Antibody Fv variants against a bacterial polymerase beta nucleotidyltransferase domain-containing protein

Target, a polymerase beta nucleotidyltransferase domain-containing protein from bacteria (residues unprefixed): MQQSTIVHDLSTVSNRRRILDRELERCLNLLLEHGDPEKVILFGTLAHGTIHEWSDIDLVVVEETSLPFFRRLKRLRKLLRPRVAMDIVMYTPVEFERLCAERSFFQEEILAKGKTLYEREN

Starting Fv (heavy chain H: and light chain L:, each numbered sequentially): VH: QVQLVQSGAEVKKPGSSVKVSCKASGGNFGTLTISWVRQAPGQGLEYLGYIRFKTDETRYNQKFKGRVTITADKSTSTAYMELSSLRSEDTAVYYCAREEEIYLYGPYQSYWGQGTMVTVSS VL: DVVMTQSPLSLPVTLGQPASISCRSSQSLVRPDVPERLYWFQQRPGQSPRRLIYKVSNRVSGVPDRFSGSGSGTDFTLKISRVEAEDVGVYYCMQSRHFPRTFGQGTKLEIK

Computed backbone of the complex, before any changes:
């Protein structure tokens, strides 16, 4: 990365950061207003603080629901109408606990590296 | 910002009941949960339970289960705590409280009511 | 119920000197890969409690940086690097890892 490229990239990254932060705020407010999440976790590059101009939003929503897994995504995308690239998934608390116990991705990328955006008071 | 305003002081006889109100105002109510805590004169803090306005879910400290009932009126944004079969040991200041943990912006300041003195004497 | 034990219960401190309050839980508050649900409250005379520290070590907005929290598992500490006159009051730890939430007995901080 050249010095002039670094200066330009930092300006571009700053603009991307603002776009992502605004979109994240909008999405979090919709999730909290129209759902009943127990926890919302940001993961991926935005959670690590390493931002580039193609960075997207990666969210896990932990929420009790009777919906089958594939209908959850449809509902979430209809609710949020994402304005940036977004990977979002909903798990029930039981599903999430099991995945965190059994899968290295959940242990490493979600729990260890993720950033909790909301957690219901106990 | 959210404010919690409680009903006024009460003097009660043993064996009776008291109902304390807590009106929430000045904020958004999408995740409103009201907790109740009491403090006997010169003593520490003791948790009673909560109600979630969205779902009417209640949870009670088992020490008070059977004597405490927590309800909510969504149309007035008011929570109520009723304590029955009053004894002199129930003499205390009763507080309502609300806390939100939205980490995107840091936690905002927790909100506590001004307290309601309930005196149980013959 | 999780018992929260504070020490000392009475803490006279000279202005400008440090203060330290210990809080111990009867059960572990550890959560996988996230900070414990351990909180510190301040209650000034005649006032409602207010939260100072959330999740072990995080200051609530507007709390002076002379307040710091630390610890893990069952042992937690609130420190005030330089006590000021406005710090007079009772300090409580609270856990919410295990329902019901439980508070320590309180530590009364006074200026001597």
């Amino acid at each position: 990365m050249q010095q002039s490229t670094i200066v330009h990239d930092l300006s571009t990254v700053s603009n991307r950061r603002r776009i992502l932060d605004r979109e994240l705020e909008r999405c979090l407010n919709l999730l909290l207003e129209h759902g009943d999440p127990e926890k919302v976790i940001l993961f991926g590059t935005l959670a690590h603080g390493t931002i580039h101009e193609w960075s997207d939003i990666d969210l896990v929503v932990v929420e009790e629901t009777s919906l089958p897994f594939f209908r959850r995504l449809k509902r979430l995308r209809k609710l949020l109408r994402p304005r940036v690239a977004m990977d979002i998934v909903m798990y029930t608390p039981v599903e999430f606990e099991r995945l965190c116990a059994e899968r290295s991705f959940f242990q490493e990328e979600i729990l260890a590296k993720g950033k909790t955006l909301y957690e219901r008071e106990n | 910002q959210v404010q919690l305003v409680q009903s006024g002081a009460e003097v009660k006889k043993p064996g009776s009941s008291v109902k304390v109100s807590c009106k929430a105002s000045g904020g958004n109510f999408g995740t409103l949960t009201i907790s109740w805590v009491r403090q006997a004169p010169g003593q520490g803090l003791e948790y009673l339970g909560y109600i979630r306005f969205k779902t009417d879910e209640t949870r009670y400290n088992q020490k008070f289960k059977g004597r405490v009932t927590i309800t909510a009126d969504k149309s007035t944004s008011t929570a109520y705590m009723e304590l029955s079969s009053l004894r002199s040991e129930d003499t205390a200041v009763y507080y309502c409280a609300r806390e939100e943990e939205i980490y995107l912006y840091g936690p905002y300041q927790s909100y506590w009511g001004q307290g309601t003195m309930v005196t149980v004497s013959s | 119920d999780v018992v929260m034990t504070q020490s000392p219960l009475s803490l006279p401190v000279t202005l400008g000197q440090p203060a330290s309050i210990s809080c111990r839980s009867s059960q572990s508050l550890v959560r996988p890969d996230v900070p414990e649900r351990l909180y510190w409250f301040q209650q000034r005379p005649g006032q409602s409690p207010r939260r100072l520290i959330y999740k072990v070590s995080n200051r609530v907005s507007g709390v002076p940086d002379r307040f710091s929290g630390s610890g893990s598992g069952t042992d937690f500490t609130l420190k005030i690097s330089r006590v000021e006159a406005e710090d007079v009051g009772v300090y409580y730890c609270m856990q919410s890892r295990h329902f019901p939430r439980t508070f320590g007995q309180g530590t009364k901080l006074e200026i001597k």

All structures and binding effects described here, however plausible, were predicted rather than measured.

Trial 1. With H:R59->Y + H:Y103->H, the modelled interface deteriorated relative to the start. H:Y103 had rested against target T116 and L117 and shared a backbone hydrogen bond with L117, whereas histidine only grazed L117. H:Y59 made no lasting contact, and two light-chain hydrogen bonds to N122 disappeared. Either edit could have been responsible.

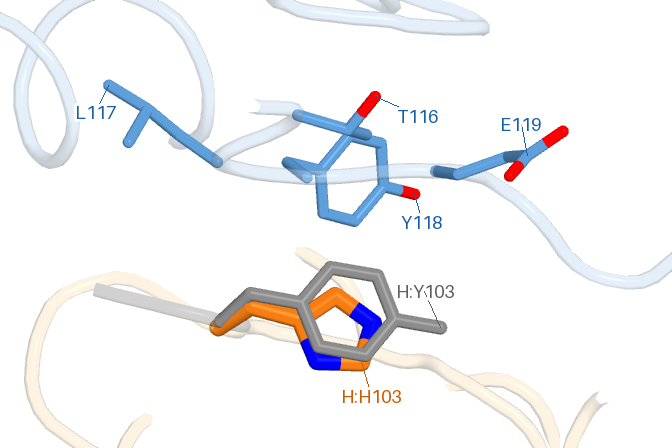
H:Y103->H beside target T116 to E119, with the old side chain in gray, the new one in orange and target residues in blue. Only one of the repeated predictions is pictured each time, with dashes for its possible hydrogen bonds; the description keeps to bonds found in a majority of the models.

Trial 2. H:R52->K + L:R31->Q + L:R37->T made the modelled interface deteriorate sharply. H:R52 had formed a salt bridge with target D36, and both light-chain arginines had paired with E119. The variant could not be placed reliably, perhaps because it lost two positive charges facing E119 and changed the group facing D36.

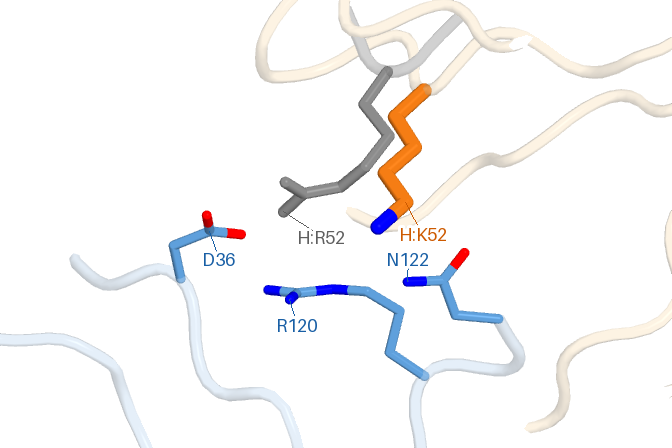
H:R52->K with target D36, R120 and N122.

Trial 3. The single edit H:R52->L also caused a large deterioration of the modelled interface. Arginine had bridged to target D36 while lying against R120, despite their like charges. Leucine is shorter and cannot pair with a carboxylate, which may explain why no dependable binding mode emerged.

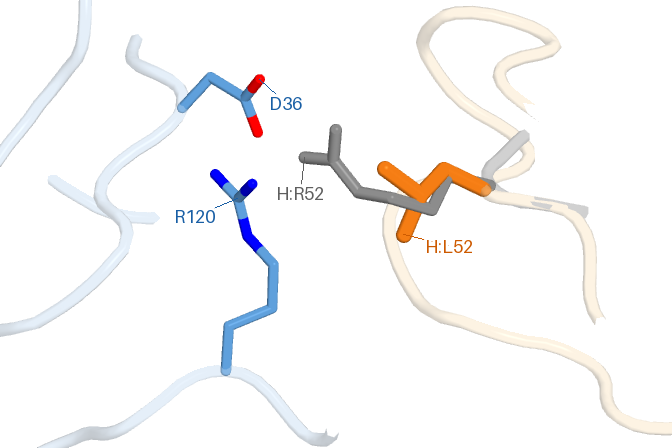
H:R52->L, superimposed on the earlier design's pose, with target D36 and R120.

Trial 4. After L:F99->E, the modelled interface deteriorated severely. L:F99 had made no persistent contact with the target, so direct contacts did not explain why the pose became uncertain. A charge in place of the aromatic ring may have disturbed CDR-L3 or its packing within the Fv.

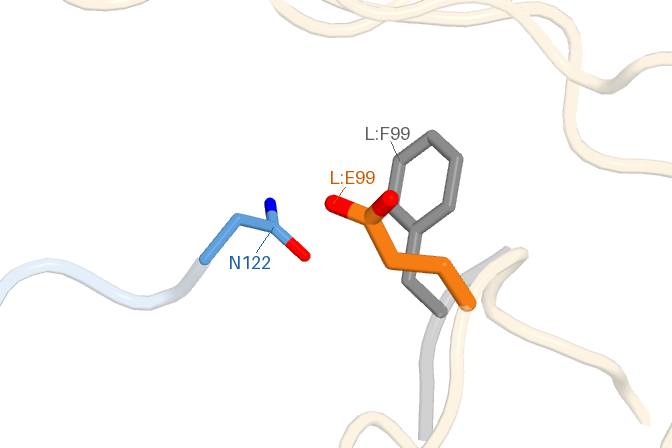
L:F99->E shown with target N122.

Trial 5. The modelled interface deteriorated with L:R37->Q + L:H98->T. L:R37 had formed a salt bridge with target E119, bonded to the R120 backbone and touched N122, while L:H98 had only brushed N122. The variant had no reliable pose. Loss of the arginine seemed the likelier cause, although the edits were not separated.

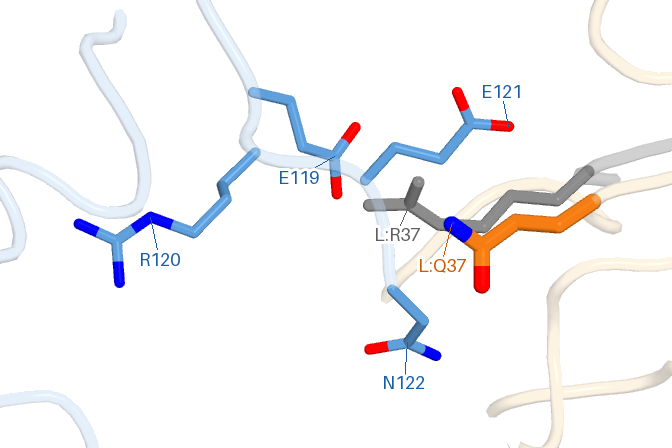
L:R37->Q alongside target E119 to N122.

Trial 6. L:D33->L + L:Y39->R + L:R97->Y left the modelled interface essentially unchanged, and the start remained the running best. The leucine lay against target C100 and A101 instead of L111, and L:Y97 kept the backbone hydrogen bond to N122. L:R39 gained a salt bridge with E121, but those from L:R51 to E121 and L:R31 to E119 were lost, so gains and losses may have cancelled.

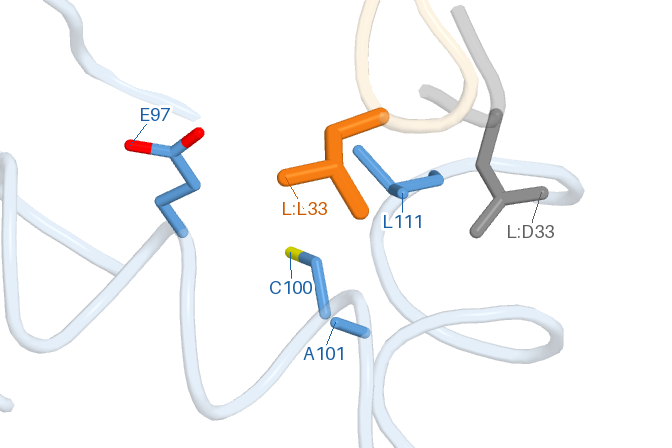
L:D33->L with target E97, C100, A101 and L111, the old binder superimposed on the new pose.

Trial 7. With L:R97->T, the modelled interface improved, and this variant became the running best. Threonine gave up the backbone hydrogen bond to target N122 and made no stable contact of its own. Elsewhere, H:E101 gained a hydrogen bond to Y118 and packing against Y118 and E119, while L:R31 and L:R51 lost their salt bridges. The benefit was probably indirect, arising from a shift in how the Fv sat.

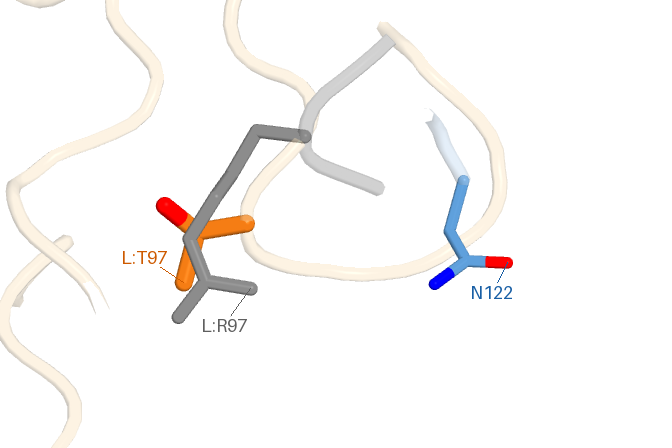
L:R97->T shown with target N122.

Trial 8. L:D33->Y caused the modelled interface to deteriorate. In the running best, L:D33 made a backbone hydrogen bond to target K39 and nestled against F96, E97 and C100. Tyrosine instead contacted C100, A101 and L111, and neighbouring L:P32 lost its contact with A101. The ring apparently could not reproduce the seating of CDR-L1 that aspartate allowed.

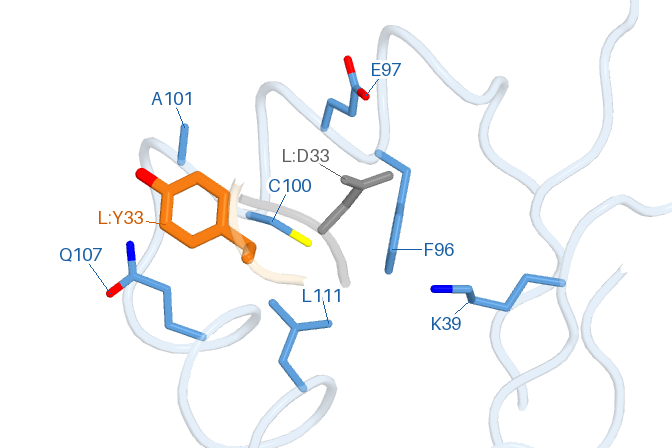
L:D33->Y among target K39, F96, E97, C100, A101 and L111.

Trial 9. H:G30->A + H:E101->N + H:Y105->K improved the modelled interface, and all three edits were carried forward. H:K105 replaced a hydrogen bond to target E25 with a salt bridge. H:N101 lost the hydrogen bond to Y118, but kept the backbone pairing with E119 and added another bond to that residue's backbone. H:A30 lightly touched target L32 and E33. A better charge match to this acidic surface was a plausible cause, though no edit could be credited alone.

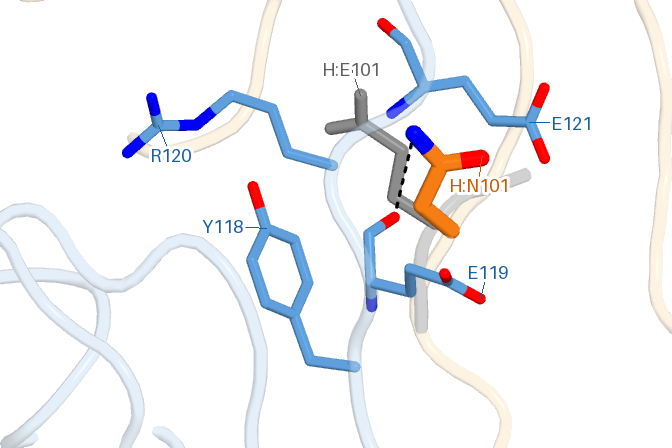
H:E101->N beside target Y118 to E121.

Trial 10. Under H:R52->Y, the modelled interface deteriorated greatly. The arginine had still been paired with target D36 and stacked against R120, and the variant found no convincing pose. Tyrosine offers a flat surface but no positive charge, again suggesting that the salt bridge mattered.

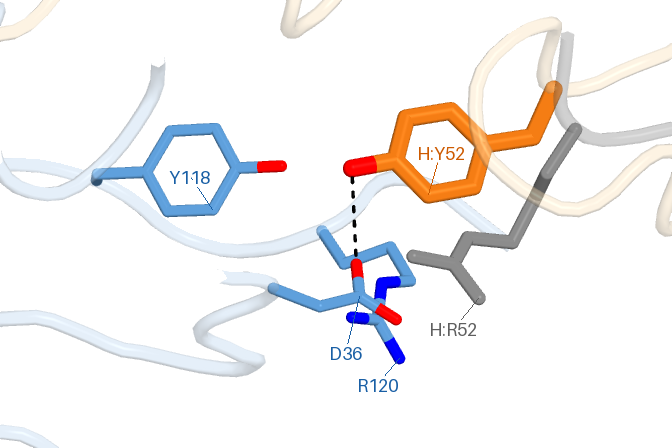
H:R52->Y with target D36, Y118 and R120.

Trial 11. H:K54->R + L:R101->K brought a steep deterioration in the modelled interface. H:R54 retained the hydrogen bonds to the backbone of target L32, E33 and G35. L:K101 gained a salt bridge with E121 and a bond to the N122 backbone, while L:Y39 lost its hydrogen bond to E121. These contacts did not account for so large a decline from two charge-preserving edits.

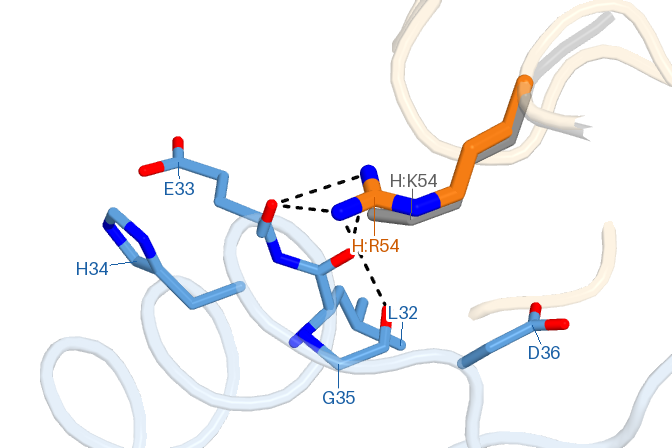
H:K54->R next to target L32 to D36.

Trial 12. With H:T31->H + H:R52->D + L:K55->R, the modelled interface deteriorated sharply. H:T31 had lain against target L32 and Y118, and L:K55 had paired with E119, but the variant could not be positioned with confidence. Aspartate at H:52 would face D36 with a like charge, making it the leading suspect, although the other edits may have contributed.

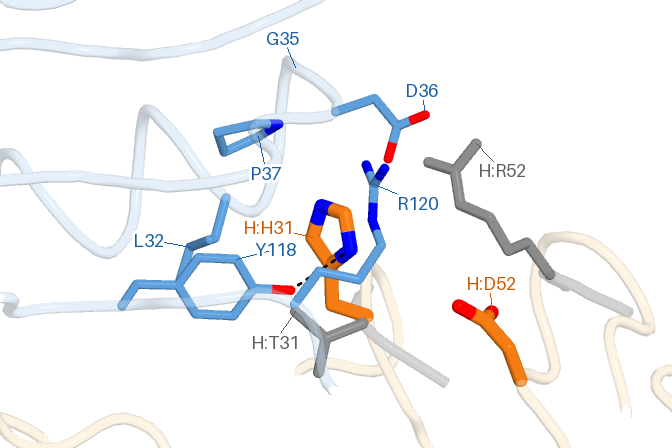
H:T31->H + H:R52->D with target L32, D36, Y118 and R120.

Trial 13. Following L:D33->N, the modelled interface deteriorated. Asparagine leaned on target L111, giving up the hydrogen bond to K39 and the contacts with F96, E97 and C100. H:T31 and H:N101 also came away from Y118. Because the two side chains are similar in size, the negative charge may have helped hold the loop near K39.

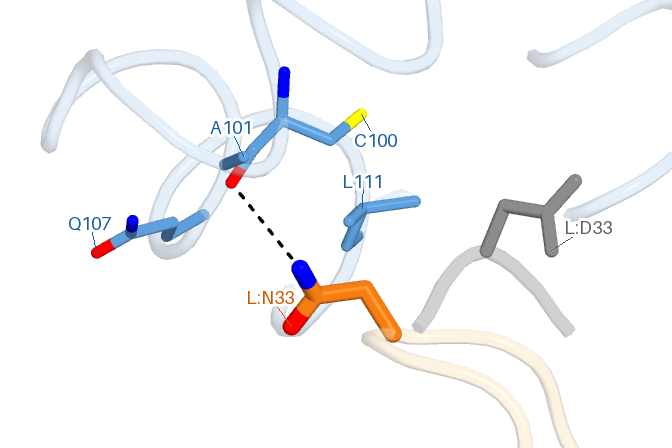
L:D33->N with target C100, A101, Q107 and L111, the old binder superimposed on the new pose.

Trial 14. H:Y103->V + L:V34->G improved the modelled interface, and both edits entered the running best. Valine at H:103 kept the backbone pairing with target L117 without the ring's packing on T116 and L117. L:V34 had skimmed K39 and E119, and glycine only skimmed L111. L:R31 regained its salt bridge with E119 and H:R59 bonded to N122, though H:Y50 and L:P32 lost some packing. Glycine may have let CDR-L1 settle differently.

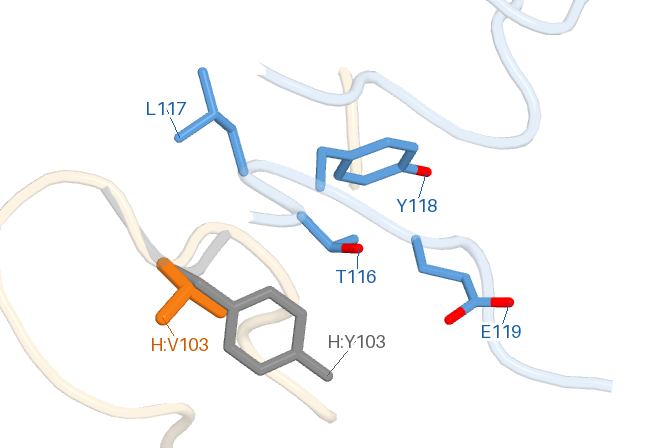
H:Y103->V beside target T116 to E119.

Trial 15. The reversal H:V103->Y left the modelled interface about level, so valine was retained. Tyrosine added packing against target T116, L117 and Y118 and kept the backbone hydrogen bond with L117. The shared backbone bond therefore seemed more important than the ring, and L:V34->G was the likelier source of the gain in trial 14.

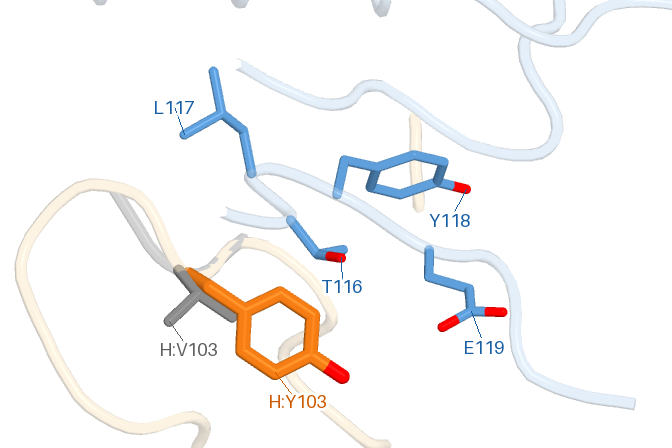
H:V103->Y beside target T116 to E119.

The best design overall came from trial 14 and carried H:G30->A + H:E101->N + H:Y103->V + H:Y105->K + L:V34->G + L:R97->T. Its modelled interface was greatly improved over the start and was predicted with confidence.

Final Fv: VH: QVQLVQSGAEVKKPGSSVKVSCKASGGNFATLTISWVRQAPGQGLEYLGYIRFKTDETRYNQKFKGRVTITADKSTSTAYMELSSLRSEDTAVYYCAREENIVLKGPYQSYWGQGTMVTVSS VL: DVVMTQSPLSLPVTLGQPASISCRSSQSLVRPDGPERLYWFQQRPGQSPRRLIYKVSNRVSGVPDRFSGSGSGTDFTLKISRVEAEDVGVYYCMQSTHFPRTFGQGTKLEIK

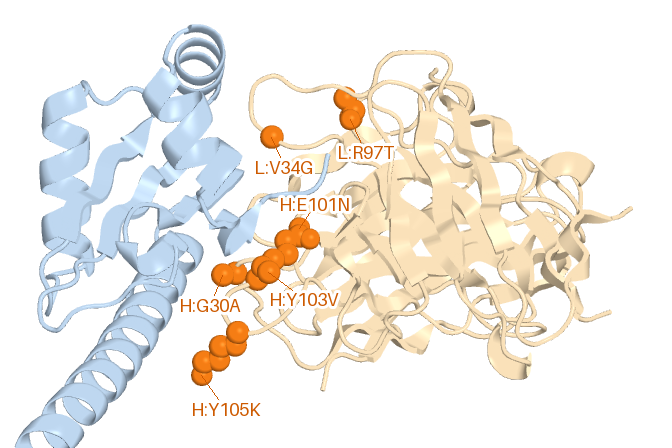
The whole final complex, with the target in pale blue, the binder in pale orange and side chains that differ from the start as orange spheres.

Against this target, the predictions favored a binder that met exposed acidic residues with positive charge. The clearest requirement was arginine at H:52, facing target D36: leucine and tyrosine each caused a large deterioration, as did combinations containing lysine or aspartate. In the final model, L:R31, L:R37 and L:K55 surrounded E119, H:K105 paired with E25, and H:K54 bonded to the backbone at the end of the helix bearing L32 and E33. Polar groups of L:Y39, CDR-L3 and H:R59 held the target's terminal E121 and N122.

The predictions also favored CDR-H3 bonding to the backbone of the target strand at L117 and E119, with neutral asparagine at H:101 and either valine or tyrosine at H:103. Hydrophobic H:I102 and H:L104 covered target L24, L28 and L32, assisted at L32 by the small H:A30 and H:T31. In the light chain, the preferred residues were aspartate at L:33, threonine at L:97 and probably glycine at L:34. The models disfavored replacing H:R52, placing tyrosine or asparagine at L:33, and putting glutamate at L:99. They also disfavored combinations that removed L:R37, introduced histidine at H:103, or exchanged lysine and arginine at H:54 and L:101.